Scientist: The target is the cell shape determination protein CcmA from Alphaproteobacteria, possibly just one domain of it: MAEDKISILLSDVSIEGDLVEKDKIIVDAKISGDIKADDIEAHSNSSITGNITSKNAALGGKLKGNVNSDKIKIQKTAEIEGVLSQKTLAIEEGAKLKIKTETIK

The starting design is a 91-residue minibinder: GPRRIARTLKTSAGPVPVVVEVDTDDVDVDVEHTEKDGKLRVVVRFVDKKGKDGKPKTYPFAVTMPPENAAKRLIVYELRDGAPSIRVEER

Predicted structure:
Amino acid sequence: MAEDKISILLSDVSIEGDLVEKDKIIVDAKISGDIKADDIEAHSNSSITGNITSKNAALGGKLKGNVNSDKIKIQKTAEIEGVLSQKTLAIEEGAKLKIKTETIK
Amino acid sequence: GPRRIARTLKTSAGPVPVVVEVDTDDVDVDVEHTEKDGKLRVVVRFVDKKGKDGKPKTYPFAVTMPPENAAKRLIVYELRDGAPSIRVEER
Repeated sequence: MAEDKISILLSDVSIEGDLVEKDKIIVDAKISGDIKADDIEAHSNSSITGNITSKNAALGGKLKGNVNSDKIKIQKTAEIEGVLSQKTLAIEEGAKLKIKTETIK
Repeated sequence: GPRRIARTLKTSAGPVPVVVEVDTDDVDVDVEHTEKDGKLRVVVRFVDKKGKDGKPKTYPFAVTMPPENAAKRLIVYELRDGAPSIRVEER
């Protein structure tokens, strides 16, 4: 019951500061800062300025910054500018990207 | 040891509850709020009680939302292993 912590940040919320969660964070908010978690879901209303570190990142909102994740999935609603460092990268048709990608081992 | 600190902020939309959870006794918690342009900004500072050079070490974390929405929610700040985080719960 309490072993999975999920942070859900709503679209009327703005956050200043770094976010660190052990397990999963779901973001539909405006964030100025860095985010670290095992799993990150950035929904279509999210706007993130800063860097993301995770095992899995599903990106559906606006992002200005770098992403270092084992798996990155860029969803059709995403608008991303920055450097993506990943083991695997999937991009849905429709995403708007100004990116450089780097495959890590 | 672990502590849970509850505060109620007086805002233009009524009382707004805030809970701060910390995993250590070595940190004081300071909660401030301001309202500007129809938005409530809540800042939590985790302050090292045994600061050096006469200044405590502070770890600020801010959340902003309309006060009428904050009044329907519970804002939970957490400091765990030196890492601040936040969650916002509907109530």

Where do they meet?

Colleague: Mainly along target residues Leu10 to Val20, where hydrophobic and acidic side chains mingle. The binder's fifth strand pairs with the backbone of target Ser14 and Glu16. All structures and binding outcomes here are predictions from modelled complexes, not measurements.

Scientist: Binder Phe61, on that strand, rests against target Ile15, Gly17 and Leu19. Should I expect F61Q to boost binding?

Colleague: Yes, a boost is predicted, making this the incumbent, the best design so far and the base for further edits. Gln61 still touches Gly17 and hydrogen-bonds to the backbone of target Asp18, while binder Ile86 gains contact with Leu19. An amide probably suits that backbone better than a ring does.

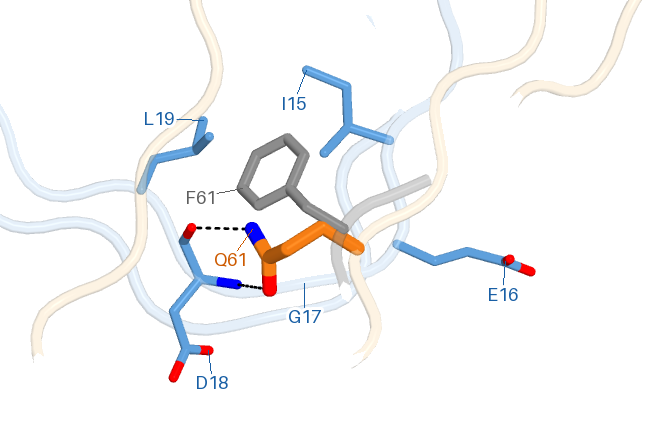
F61Q beside target Ile15 to Leu19, with the old side chain gray, the new one orange and target residues blue. In every panel, a dashed line is a polar contact in that particular model; the discussion ignores those that don't recur across predictions.

Scientist: Binder Ser85, on strand 7, hydrogen-bonds to target Glu21 and the backbone of Val20. With S85V and the reversal Q61F, would you call the binder stronger or weaker?

Colleague: Weaker, by prediction, so the incumbent stays. Phe61 trades its hydrogen bond for packing, Val85 only grazes the target, and binder Pro84 loses its backbone bond to Val20. Undoing the earlier gain probably contributes.

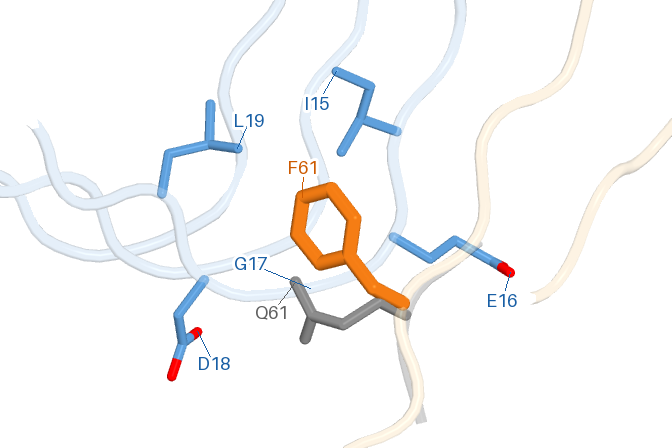
Q61F beside target Ile15 to Leu19.

Scientist: Binder Ala62, on strand 5, lies against target Glu16 and pairs with its backbone. Is binding impaired by A62S together with S85V?

Colleague: Yes, the predicted loss is large. Ser62 adds a hydrogen bond to Glu16 and Val85 touches target Val20, but the binder shifts. Its Gln61 and Pro84 lose their bonds to the target backbone, which new contacts elsewhere apparently cannot offset.

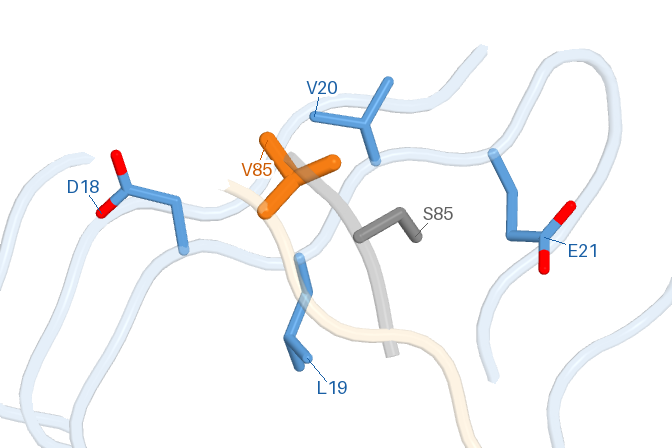
S85V beside target Asp18 to Glu21.

Scientist: Binder Phe46, on strand 4, and Glu78, on strand 6, have no lasting target contact in the incumbent. How does F46M with E78R fare?

Colleague: It fares better in the predictions, and both edits carry forward. Arg78 forms a salt bridge with target Glu21, and binder Pro84 settles against target Asp18 and Val20. A positive charge plausibly suits this acidic patch, though Met46 could help without a steady contact.

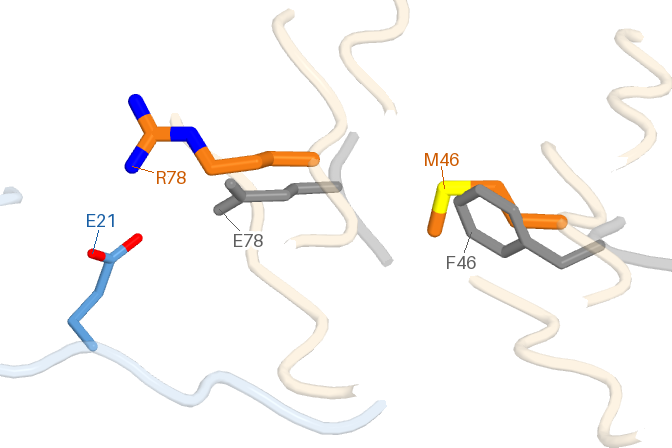
E78R and F46M, shown with target Glu21.

Scientist: Binder Arg73, on strand 6, leans on target Leu10 and forms a salt bridge with Asp12. Should I expect a boost from R73A plus A62Y, opposite target Glu16?

Colleague: No, expect a steep decline. The binder can no longer be placed with confidence, so there are no new contacts to interpret. Losing the salt bridge or crowding the paired strand could be responsible.

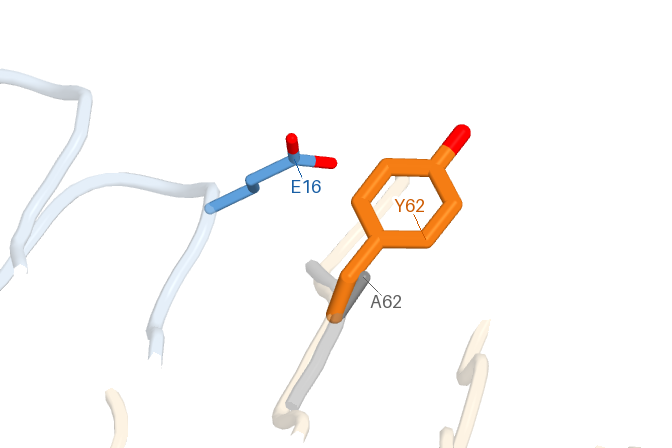
A62Y, shown with target Glu16.

Scientist: On strand 7, binder Pro84 touches target Asp18 and bonds to the Val20 backbone, while binder Ser85 engages target Glu21. Would P84S with S85K be stronger or weaker?

Colleague: Much weaker, as modelled. Both new residues merely brush the target, and binder Arg78 and Ile86 lose their contacts with target Glu21 and Leu19, respectively. This end of the interface seems to loosen despite the added positive charge.

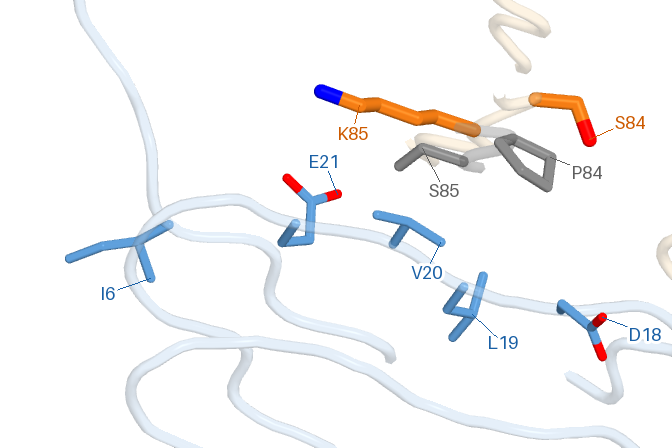
P84S and S85K near target Ile6 and Asp18 to Glu21.

Scientist: Binder Ile86, on strand 7, contacts target Ile15 and Leu19, while binder Tyr77, on strand 6, has no steady target partner. Is binding impaired by Y77F with I86A?

Colleague: Not at all; predicted binding is enhanced, and this becomes the incumbent. Ala86 keeps only Ile15, Phe77 still lacks a partner, and binder Val88 reaches target Val13. The smaller side chain may let the strand settle, but neither edit is isolated.

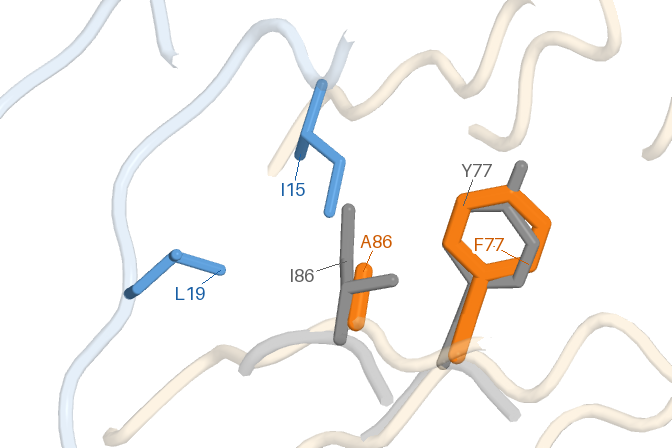
I86A and Y77F, shown with target Ile15 and Leu19.

Scientist: Binder Pro66, in a loop, sits against target Asp12. How does P66Y fare when combined with A62Y, opposite target Glu16?

Colleague: Far worse, by prediction. Tyr62 retains the Glu16 contacts and Tyr66 adds a backbone hydrogen bond to Asp12, while binder Arg80 loses a salt bridge with target Asp4. These contacts hardly explain so large a drop.

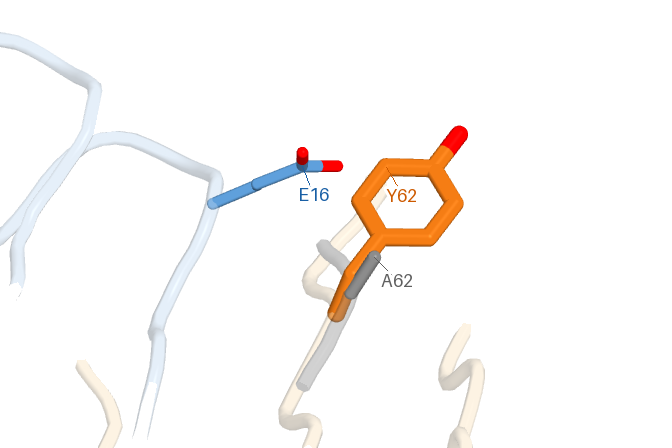
A62Y beside target Glu16.

Scientist: On strand 5, binder Pro60 skims target Glu16 and Gly17, and binder Val63 skims target Val13 to Ile15. Should I expect P60R with V63M to boost binding?

Colleague: No, expect little change, so the incumbent stays. Arg60 remains peripheral. Met63 packs against Val13 and Ile15, but binder Ala86 loses Ile15, perhaps an even trade.

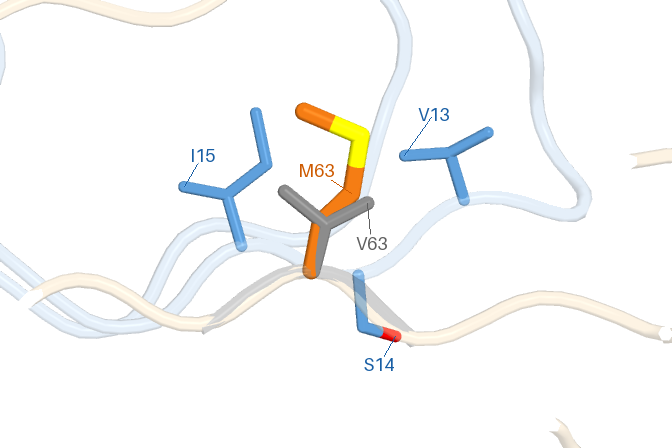
V63M beside target Val13, Ser14 and Ile15.

Scientist: Binder Ser85 still hydrogen-bonds to target Glu21. Would S85T alone make a stronger or weaker binder?

Colleague: Neither; predicted binding is comparable, and serine stays. Thr85 gives up that bond and touches target Ile6, suggesting the bond is replaceable.

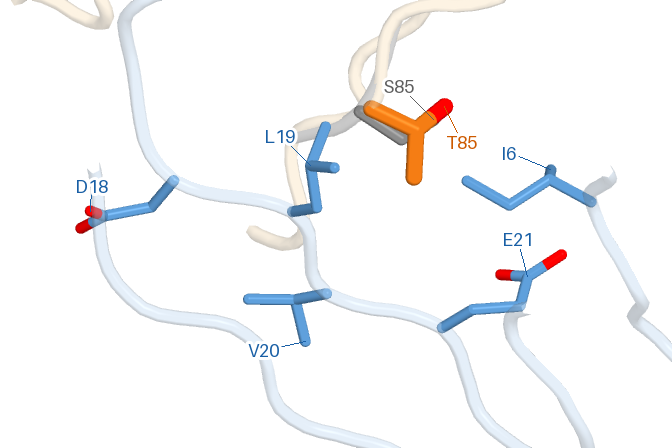
S85T near target Ile6 and Asp18 to Glu21.

Scientist: Binder Pro66 and Arg73 both contact target Asp12, with Arg73 also on target Leu10. Is binding impaired by P66Y with R73Y?

Colleague: Yes, severely, in the prediction. Tyr66 stays against Asp12, but Tyr73 moves to target Ile8, and binder Ala86 and Val88 lose their hydrophobic contacts. The missing salt bridge and looser packing probably both matter.

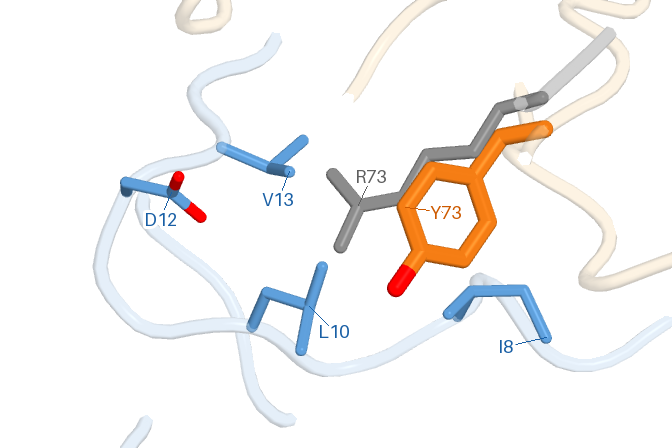
R73Y near target Ile8, Leu10, Asp12 and Val13.

Scientist: Binder Arg41, on strand 4, forms a salt bridge with target Glu16, and binder Ala86 touches target Ile15. How does a step with R41H and A86M fare?

Colleague: It is predicted to fare worse. Met86 reaches target Leu19 as well as Ile15, but His41 has no stable contact, and binder Arg80 and Val88 let go of target Asp4 and Val13, respectively. Those losses may outweigh the added packing.

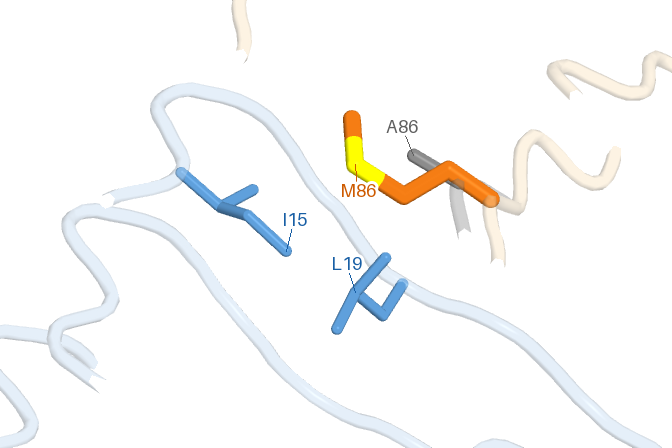
A86M beside target Ile15 and Leu19.

Scientist: On strand 5, binder Ala62 and Thr64 pair with the backbone of target Glu16 and Ser14. Should I expect a boost from A62N with T64H?

Colleague: No, expect a decline. Both pairings survive, Asn62 adds a hydrogen bond to Glu16, and His64 rests on Ser14, so the contacts leave the result unexplained.

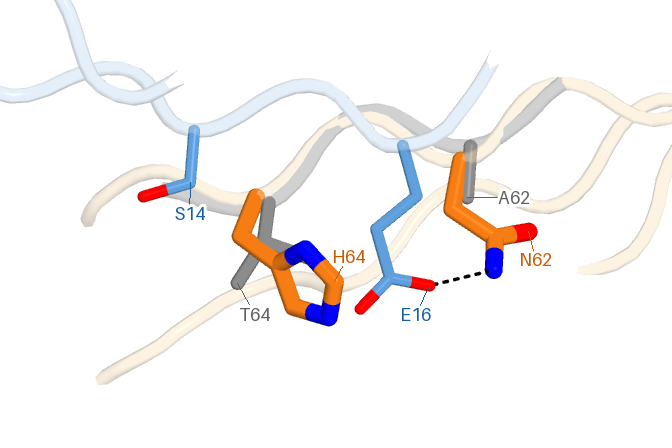
A62N and T64H beside target Ser14 and Glu16.

Scientist: Binder Pro15, on strand 2, has no persistent target contact, while binder Ala83, on strand 7, touches target Val20. Would P15E with A83K be stronger or weaker?

Colleague: Neither; it is predicted to be comparable, and the incumbent stays. Lys83 still touches Val20 and binder Glu15 gains no partner, which probably explains the tie.

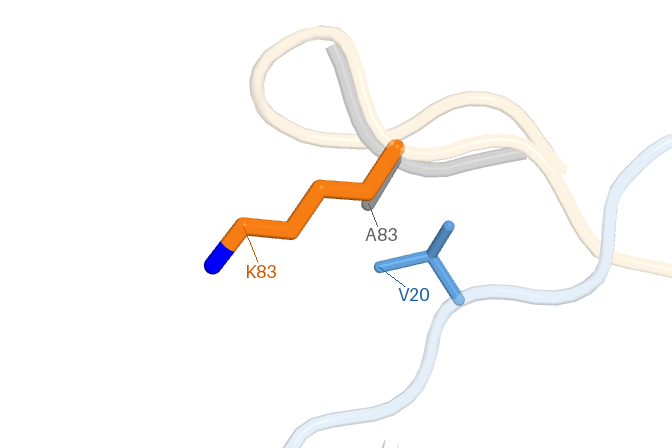
A83K beside target Val20.

Scientist: Is binding impaired by A62H with P66H, where the binder meets target Glu16 and Asp12?

Colleague: Yes, predicted binding is impaired. His62 adds a hydrogen bond to Glu16, but His66 scarcely reaches Asp12. Bulk on the strand or the loss of proline's rigidity may be the cost.

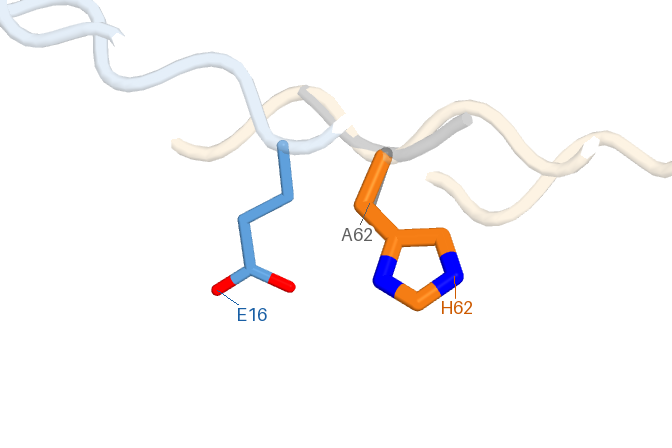
A62H beside target Glu16.

Scientist: Binder Arg41 and Arg73 form salt bridges with target Glu16 and Asp12. How does R41K with R73M fare against the incumbent?

Colleague: Worse, as modelled. Lys41 preserves its bridge, but Met73 disengages, and binder Arg80 and Val88 lose their target contacts. That points toward position 73, without isolating it.

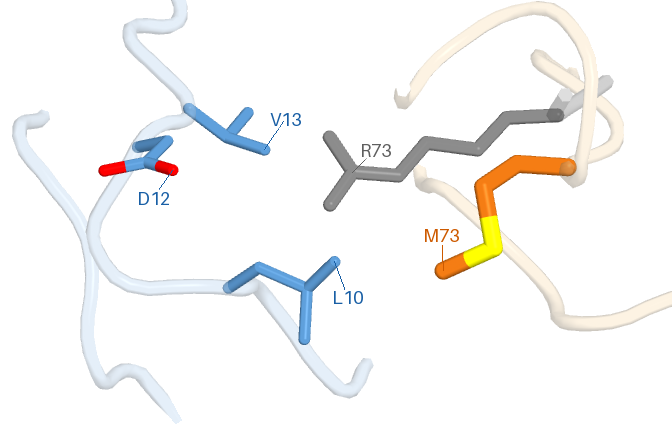
R73M near target Leu10, Asp12 and Val13.

Scientist: Which design is best overall?

Colleague: The one carrying F46M, F61Q, Y77F, E78R and I86A. It has a confidently modelled interface and is predicted to bind far better than the start: GPRRIARTLKTSAGPVPVVVEVDTDDVDVDVEHTEKDGKLRVVVRMVDKKGKDGKPKTYPQAVTMPPENAAKRLIVFRLRDGAPSARVEER

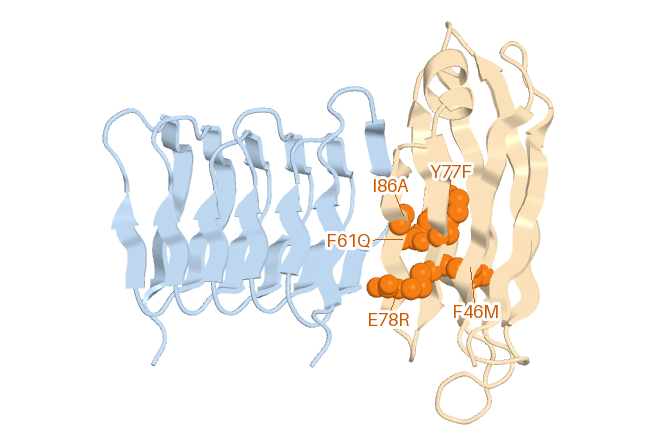
The whole final complex, with the target pale blue, the binder pale orange and side chains that differ from the start as orange spheres.

Scientist: So what does this target want from a binder?

Colleague: The predictions favor backbone pairing surrounded by positive charge. Binder Ala62, Thr64 and Pro84 bond to the backbone of target Glu16, Ser14 and Val20, and binder Gln61, the only improvement traced to a single edit, reaches the backbone of target Asp18. Binder arginines 41, 73, 78 and 80 meet target Glu16, Asp12, Glu21 and Asp4, while binder Asn69 and Ser85 add hydrogen bonds. Nonpolar binder residues Met65, Ala83, Ala86 and Val88 cover target Leu10, Val13, Ile15 and Val20.

They also favor keeping the binder's small Ala62, charged Arg73 and rigid Pro66 and Pro84. Every step replacing one of these fares worse, although each includes a second edit. Avoid adding bulk or hydrogen bonds for their own sake, since a local gain often comes with losses elsewhere and no better predicted binding.